Side-chain substitutions in a nanobody against a Kickxellaceae steroid-binding protein

A surface that mixes aromatic rings, exposed backbone and charged side chains poses a chemical problem: a binder must cover the nonpolar parts without leaving buried polar groups unpaired. The site on this steroid-binding protein from Kickxellaceae presented such a mixture, spread over helices and loops.

Target sequence, possibly a single domain of the protein: MSSQKFTLRELQNYTGERKGERILLGLNGKVYDVSTGASFYGPGNGYSVFAGRDSTVGLARGSLLRSEMPGPGDAPTTMDRLSETEQKAALSWETRLKQKYPVVGVLVKESPEKEDQEEDQDEEPESS

Starting nanobody (VHH): EVQLVESGGGVVQPGGSLRLSCAASGFNLYFYYMSWVRQAPGKGPEWVSSIFGDLDFTMYADSVKGRFTISRDNSKNTLYLQMNSLRPEDTALYYCAKDRRRRGTVDRSSQGTLVTVSS

In silico complex, binder last:
């Protein structure tokens, strides 16, 4: 139940854009089902940027910038990549998410056998 | 039509307190990442504080931690910033923003509220 493995590429399919599809969110190596929070995380809603993403850095920094989140071919963010302040924020987020949303899996790195074929990069819009 | 209307600014002595309000209409602020941003004369925008409606998570710039408190009243669709122990360097135009912590940009629907801290 909570042992399903998700690459970041697989996770990005779970944004709630298709009717009936779960909304999943990655944090600190875990995948949360935030579908009951669709008013926050669903398409067009205020936190939709976190849907289908490893949101560790974004939540730790309070940032909605897609460029601060790893792309589909990247490894999941580990806590040792965060500052001490960011680690504390991420742990605080984890504590609160567990109170409301079920953990349904874990984030995993894509297979090494496929790394030469995967060249995805996030596009950053020039706007502000 | 999204609208944000700030109020509660004024002139206050160092060490004083003010509570800023941001009345929202056209959307329910509970469901959005809401921020306070300030802009001192001749300077760029500086992020102050944010509140994340799901889970009531709050964050603060280091310069205001322990002195400022962000909150909201969902029944009034209003965001607040309680500012205590004010310092002259807190003098700025304060405005609330829907979304984007790092950019500090203002949706053109808001004018901000001026806070002046001087003796």
């Amino acid at each position: 139940m909570s042992s399903q493995k998700f690459t970041l590429r697989e996770l990005q399919n779970y944004t709630g854009e298709r009717k009936g599809e779960r909304i999943l969110l990655g944090l600190n190596g875990k995948v949360y089902d935030v579908s009951t929070g669709a008013s926050f995380y669903g398409p067009g809603n205020g936190y939709s940027v976190f849907a289908g993403r490893d949101s560790t850095v974004g939540l730790a920094r309070g940032s909605l910038l897609r460029s601060e989140m790893p792309g589909p071919g990247d490894a999941p963010t580990t806590m040792d990549r965060l500052s001490e302040t960011e680690q504390k924020a991420a742990l605080s987020w984890e504590t609160r998410l567990k109170q409301k949303y079920p953990v349904v899996g874990v984030l995993v790195k894509e297979s090494p056998e496929k790394e030469d074929q995967e060249e995805d990069q996030d596009e950053e819009p020039e706007s502000s | 039509e999204v609208q944000l209307v700030e109020s509660g600014g004024g002139v206050v002595q160092p060490g004083g307190s003010l509570r800023l309000s941001c009345a929202a209409s056209g959307f329910n602020l509970y469901f959005y990442y809401m921020s306070w941003v300030r802009q001192a004369p001749g300077k760029g925008p500086e992020w102050v504080s944010s509140i994340f409606g799901d889970l009531d998570f709050t964050m603060y710039a280091d310069s205001v931690k322990g002195r400022f408190t962000i909150s909201r009243d969902n029944s009034k669709n209003t965001l607040y910033l309680q500012m205590n122990s004010l310092r002259p360097e807190d003098t700025a135009l304060y405005y609330c923003a829907k979304d984007r912590r790092r950019r500090g940009t203002v949706d053109r629907s808001s004018q901000g509220t001026l806070v002046t801290v001087s003796s």

Residues are numbered sequentially along each chain, not by an antibody scheme. All structures and binding outcomes were computed, and none was measured.

In the starting model, binder residues 30 to 33 lay against target Ser39, Phe40 and the loops bearing Tyr47 and Gly62. Binder residues 52 to 57 reached from target Tyr47 to the helix carrying Trp93, Arg96 and Lys100, while binder Met59, Arg101 and Arg102 met target residues 60 to 68. Each variant was made from, and compared with, the best design so far.

1. Changing Tyr33 to Gln, Phe57 to Val and Met59 to Glu was predicted to impair binding. Tyr33 had packed against target Tyr47, Gly62 and Leu64, Phe57 against the target helix around Trp93, and Met59 against target residues 60 to 62. The variant could not be placed reliably. Lost nonpolar surface was a plausible cause, although no single substitution could be blamed.

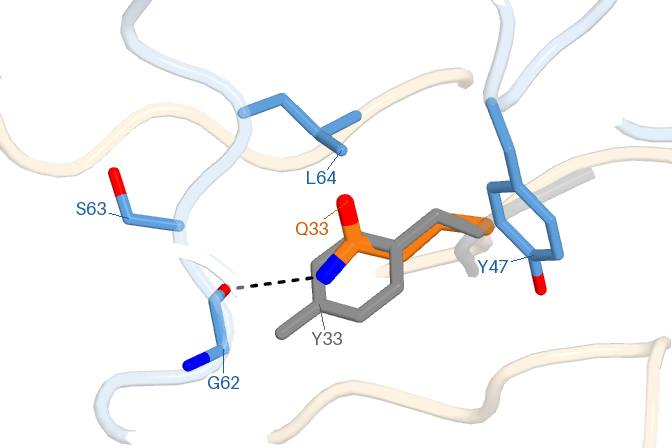
Tyr33 to Gln, with the old side chain in gray, the new one in orange, and target Tyr47, Gly62, Ser63 and Leu64 in blue. Each close-up shows one of several predicted models, with close polar atoms joined by dashes; the description keeps to bonds found in a majority of the models.

2. Asp54 to Trp was expected to hurt binding greatly. The aspartate had sat among target Phe40, Tyr41, Tyr47 and Tyr101, hydrogen bonding to Tyr41 and Tyr101 and forming a salt bridge with target Lys100. No dependable model of the new complex emerged. A bulky, neutral indole probably could not replace a small carboxylate among these polar partners.

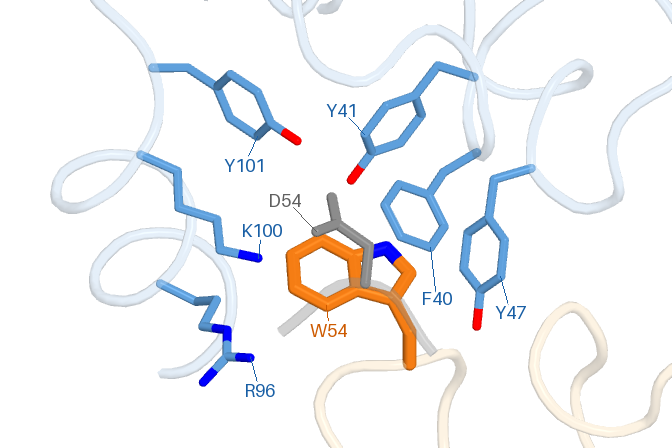
Asp54 to Trp beside target Phe40, Tyr41, Lys100 and Tyr101.

3. Asp56 to Gln was predicted to diminish binding. Asp56 had only grazed target Arg96, and the variant's position on the target was uncertain. A negative charge may have been useful near that basic helix, but so marginal a contact did not explain the result.

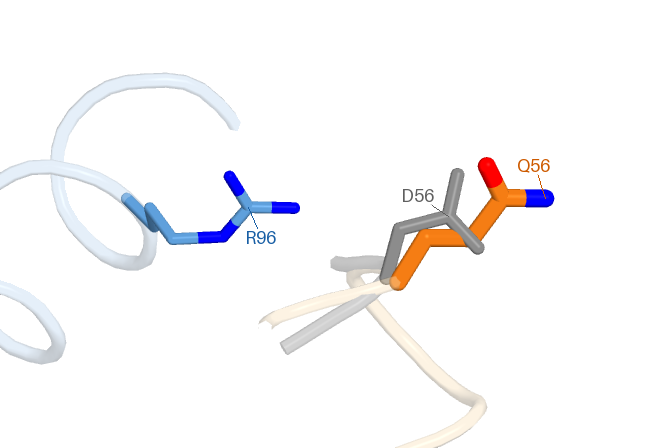
Asp56 to Gln near target Arg96.

4. The variant combining Phe31 to Ile with Tyr32 to Trp scored below the starting design. Phe31 had rested on target Ser39 and Phe40, while Tyr32 had touched target Gly46 and made a backbone hydrogen bond to Tyr47. Without a trustworthy model, the loss of one ring could not be separated from the enlargement of the other.

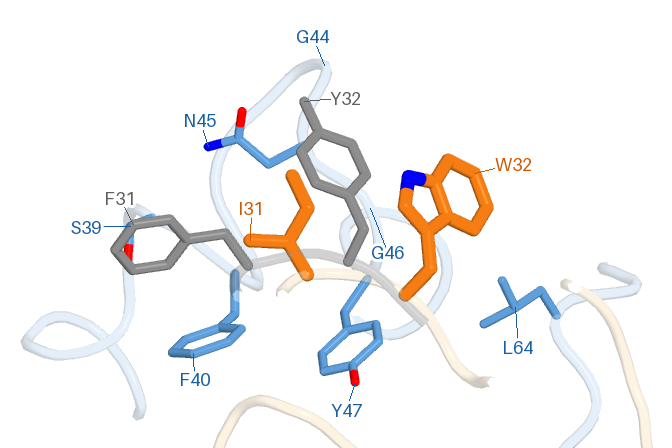
Phe31 to Ile and Tyr32 to Trp, with target Ser39, Phe40, Gly46 and Tyr47.

5. Tyr32 to His left predicted binding about the same. The smaller ring still lay against target Gly46, although the backbone hydrogen bond to target Tyr47 disappeared, as did the contact between binder Phe57 and target Ala89. Neither interaction therefore seemed essential here. The substitution was not carried forward.

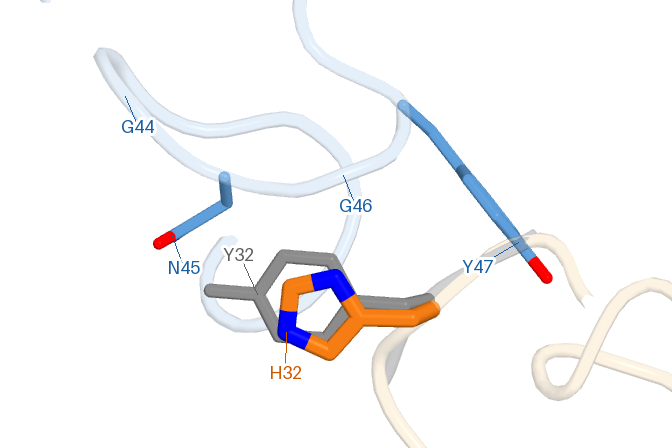
Tyr32 to His alongside target Gly44, Asn45, Gly46 and Tyr47.

6. Together, Asp54 to Met and Phe57 to Leu were predicted to impair binding severely. Methionine could not supply the charge that had paired with target Lys100, and leucine lacked the flat ring that had covered target Ala89, Ser92, Trp93 and Arg96. No reliable arrangement was found, and either loss might have contributed.

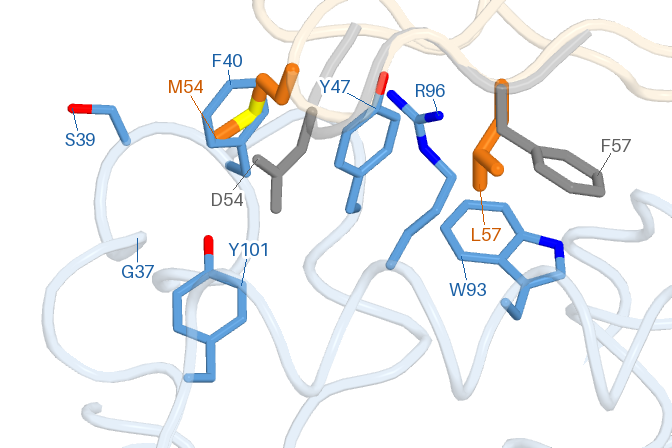
Asp54 to Met and Phe57 to Leu, laid onto the earlier design's pose, with target Phe40, Trp93, Arg96 and Tyr101.

7. Gly53 to Arg scored far below the starting design. Gly53 had made a backbone hydrogen bond to target Tyr47, whereas the arginine variant had no well-defined placement. Glycine permits close approach and unusual backbone angles, and a long, charged side chain may have interfered with either.

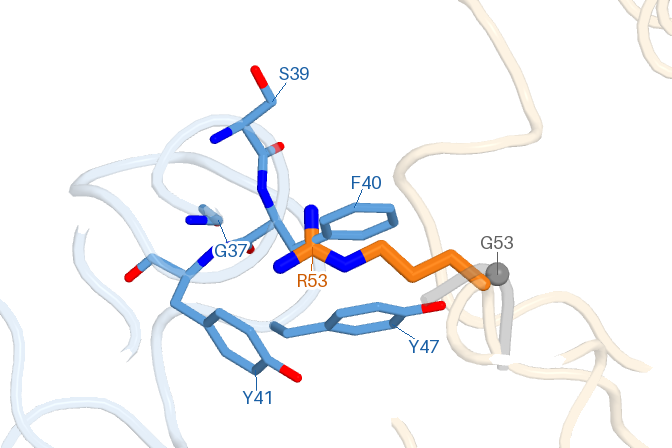
Gly53 to Arg, superimposed on the earlier design's pose, near target Phe40, Tyr41 and Tyr47.

8. Substituting Tyr32 to Val and Leu55 to Gln was expected to hurt binding badly. Tyr32 had bordered target Gly46. Leu55 had nestled among target Trp93, Arg96, Leu97 and Lys100, whose rings and carbon chains offered a nonpolar surface. A polar amide probably suited that surface poorly, but the complex was not modelled with confidence and the valine may have shared responsibility.

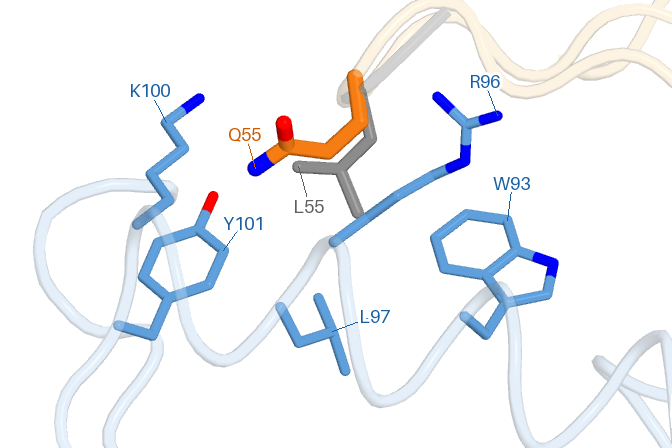
Leu55 to Gln among target Trp93, Arg96, Leu97 and Lys100.

9. Tyr33 to Thr was predicted to improve binding. The tyrosine had stretched across to target Gly62 and Leu64, hydrogen bonding to the Gly62 backbone. Threonine gave up those contacts but stayed against target Tyr47 and gained hydrogen bonds to it through both backbone and side chain. A less bulky residue may have let this part of the binder settle more comfortably there. This variant became the best design so far.

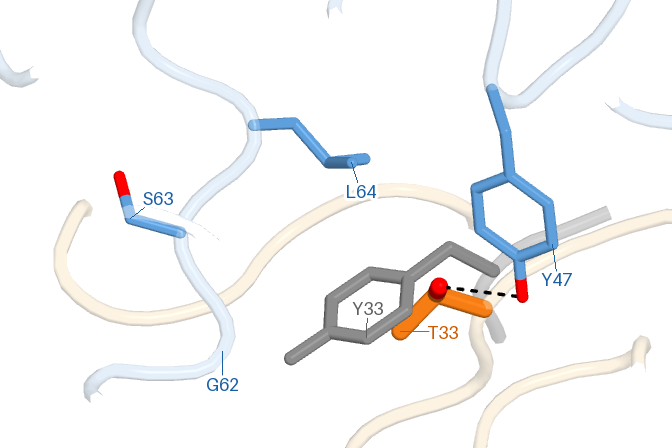
Tyr33 to Thr with target Tyr47, Gly62, Ser63 and Leu64.

10. Asp54 to Phe was predicted to diminish binding sharply. In the Thr33 design, the aspartate had retained its hydrogen bonds to target Tyr41 and Tyr101 and its salt bridge to Lys100. Phenylalanine could make none of these, and the variant yielded no convincing complex. Although aromatic residues lined this spot, it apparently called for a polar partner.

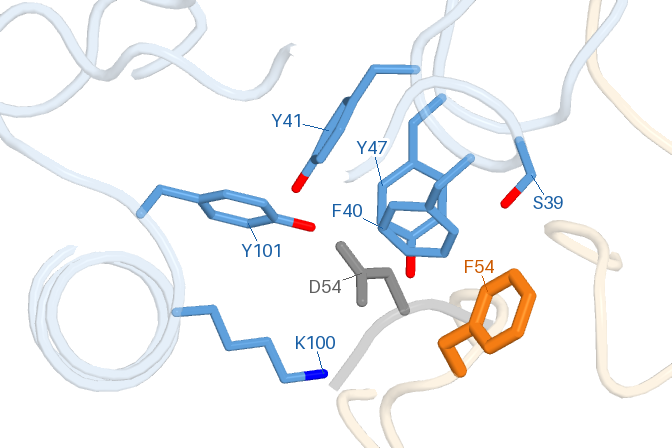
Asp54 to Phe amid target Phe40, Tyr41, Lys100 and Tyr101.

11. Tyr30 to His, paired with Phe57 to Tyr, was expected to help binding. His30 lay on target Phe40 as the tyrosine had done. Tyr57 kept the contacts with target Trp93 and Arg96 but lost those with Ala89 and Ser92. The contacts did not explain the gain, and neither substitution could be credited alone. Both were carried forward, along with Thr33.

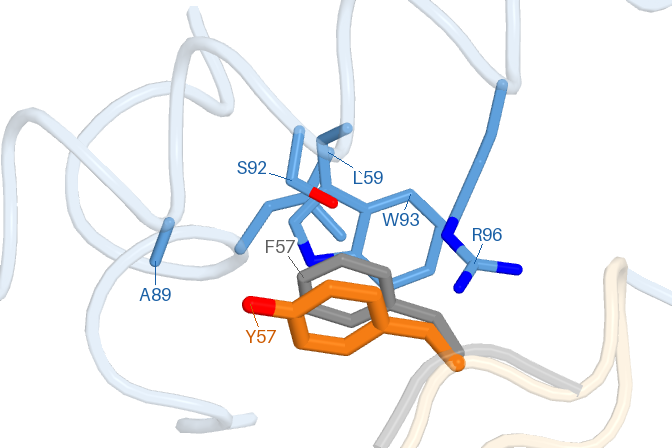
Phe57 to Tyr facing target Ala89, Ser92, Trp93 and Arg96.

12. Tyr57 to Leu scored far below the best design so far. The tyrosine had leaned on target Trp93 and Arg96, and with leucine the binder could no longer be positioned with confidence. Indole and guanidinium groups both interact well with flat rings, so this isolated substitution suggested that position 57 needed aromatic character beyond simple hydrophobicity.

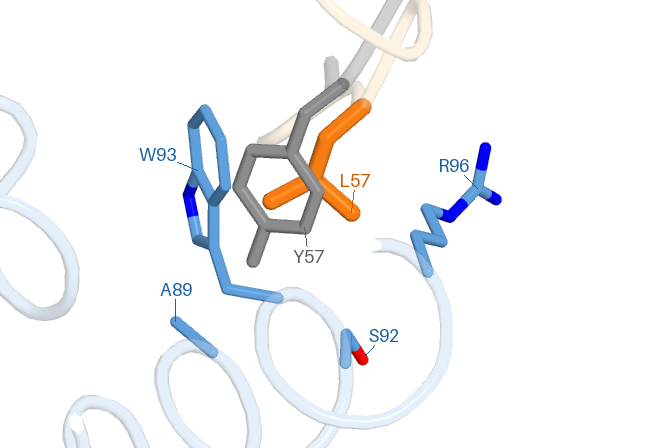
Tyr57 to Leu next to target Ala89, Ser92, Trp93 and Arg96.

13. Asp54 to Ile with Tyr57 to Trp was predicted to impair binding greatly. Isoleucine removed the carboxylate that had engaged target Tyr41, Lys100 and Tyr101, while tryptophan enlarged the ring that had faced target Trp93 and Arg96. The binding geometry was unresolved. Since replacing Asp54 alone had already been very costly, the result said little about tryptophan at position 57.

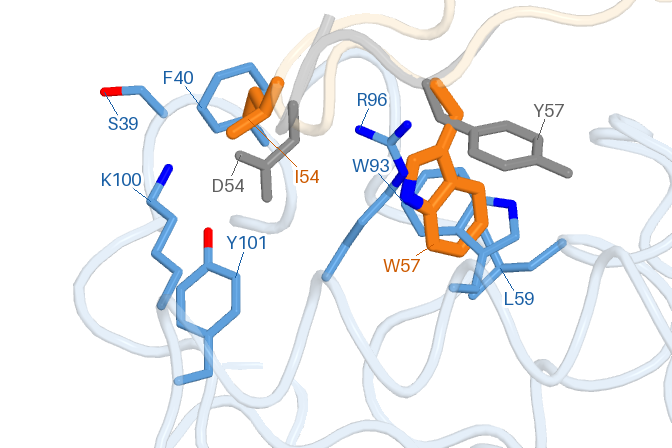
Asp54 to Ile and Tyr57 to Trp, overlaid on the earlier design's pose, with target Trp93, Arg96, Lys100 and Tyr101.

14. The combination of Thr33 to Met, Phe52 to Met and Arg102 to Gly was predicted to boost binding. Met33 lost threonine's side-chain hydrogen bond to target Tyr47 but kept the backbone bond and packing, and it reached target Gly62 and Leu64. Met52 stayed against target Tyr47 and Trp93 while exchanging Gly62 for Phe50. Arg102 had by then held no steady contact, and Gly102 merely brushed target Gly62 and Leu64. Elsewhere, binder Tyr32 gained a backbone hydrogen bond to target Tyr47, Asp54 packed against target Lys100 and Tyr57 reached target Ala89, while Met59 left target Arg61. Flexible methionines may have fitted well around Tyr47, though the individual effects were not separated. All three substitutions entered the best design so far.

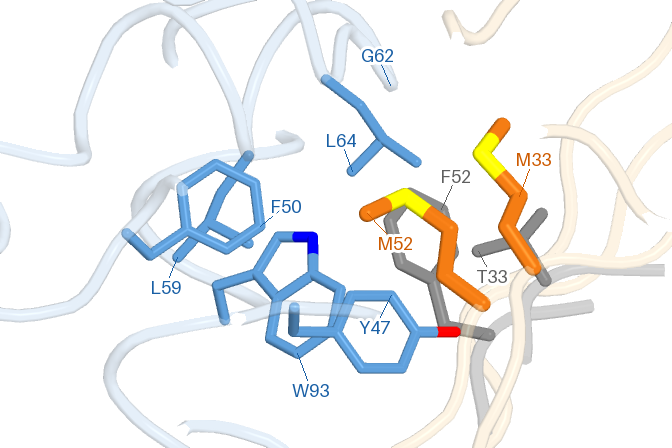
Phe52 to Met and Thr33 to Met around target Tyr47, Phe50, Gly62, Leu64 and Trp93.

15. Met33 to Trp was expected to hurt binding severely. Tryptophan touched target Phe50, Gly62 and Leu64 but lost both the packing and the backbone hydrogen bond with Tyr47. Binder Asp54 gained contact with that tyrosine but no longer packed against target Lys100, while Met52 lost target Phe50 and Tyr57 lost target Ala89. The large, rigid ring seemed to have taken space from Met52 and disturbed the wider fit.

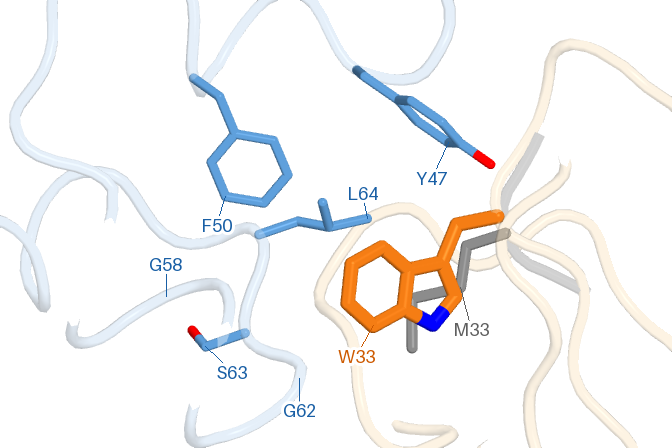
Met33 to Trp beside target Tyr47, Phe50, Gly62 and Leu64.

16. Returning Met33 to Tyr and Met52 to Phe was predicted to diminish binding greatly. Tyr33 kept the same target partners as methionine, while Phe52 traded target Phe50 for Tyr41. Binder Met59 regained target Arg61, but Asp54 lost its packing against target Lys100, and binder Arg101 lost its main-chain hydrogen bond with target Leu64. The stiffer rings may have shifted neighboring parts of the interface, so similar local contacts did not guarantee a similar outcome.

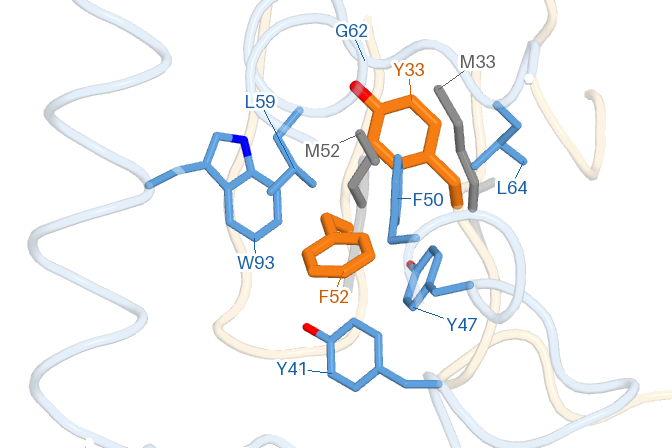
Met52 to Phe and Met33 to Tyr, with target Tyr41, Tyr47, Phe50, Leu64 and Trp93.

17. A variant with Met33 to Tyr, Met52 to Phe and Tyr57 to Phe scored far below the best design so far. Tyr33 hydrogen bonded to the backbone of target Gly62 instead of to Tyr47, Phe52 kept methionine's partners, and Phe57 exchanged target Ala89 for Ser92. Again Met59 regained target Arg61 and Asp54 ceased to pack against target Lys100. That packing was also lost in variants 15 and 16, hinting that added bulk around position 33 altered how Asp54 was seated.

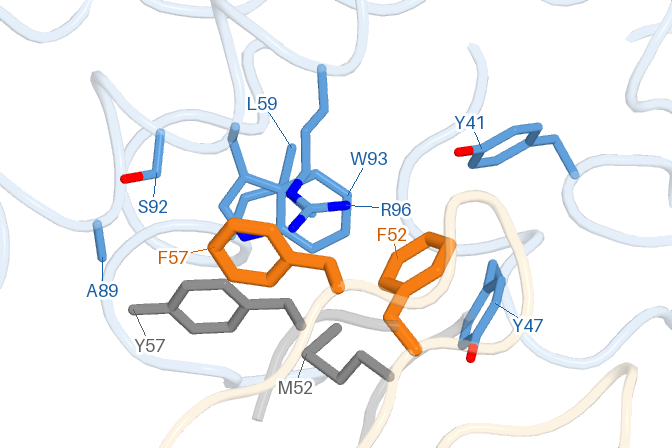
Met52 to Phe and Tyr57 to Phe near target Tyr47, Ala89, Ser92, Trp93 and Arg96.

The best design overall was variant 14, which carried Tyr30 to His, Tyr33 to Met, Phe52 to Met, Phe57 to Tyr and Arg102 to Gly. It scored far above the starting design, and its interface was predicted with moderate confidence.

Final sequence: EVQLVESGGGVVQPGGSLRLSCAASGFNLHFYMMSWVRQAPGKGPEWVSSIMGDLDYTMYADSVKGRFTISRDNSKNTLYLQMNSLRPEDTALYYCAKDRRGRGTVDRSSQGTLVTVSS

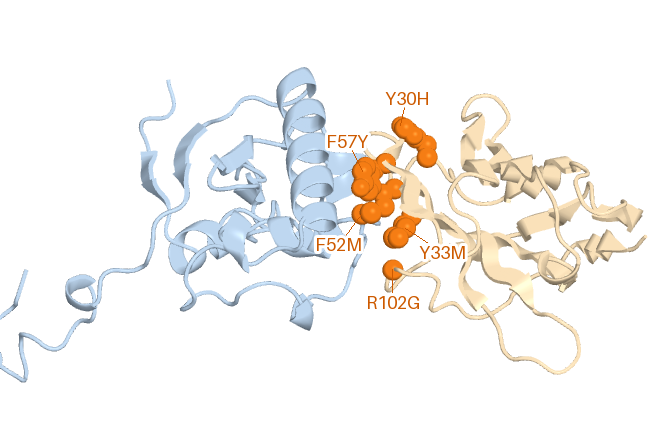
The final complex, with the target in pale blue, the binder in pale orange and the side chains that differ from the start as orange spheres.

The predictions favored a binder anchored by Asp54, whose small carboxylate met target Tyr41, Tyr101 and Lys100. Beside it, they favored Gly53 close to target Tyr47, with nonpolar Leu55 and an aromatic ring at position 57 against target Trp93 and Arg96, although Leu55 was never changed alone. Around Tyr47 they preferred slimmer side chains: threonine over tyrosine at binder position 33, and methionines at 33 and 52 over the original aromatic pair. Rings at binder positions 30 to 32 covered target Phe40 and Gly46, with histidine tolerated at 30 and 32, and the best design needed no arginine at 102. The changes to avoid, on these predictions, were hydrophobic replacements for Asp54, arginine at 53, tryptophan at 33, leucine at 57 and, less severely, glutamine at 56.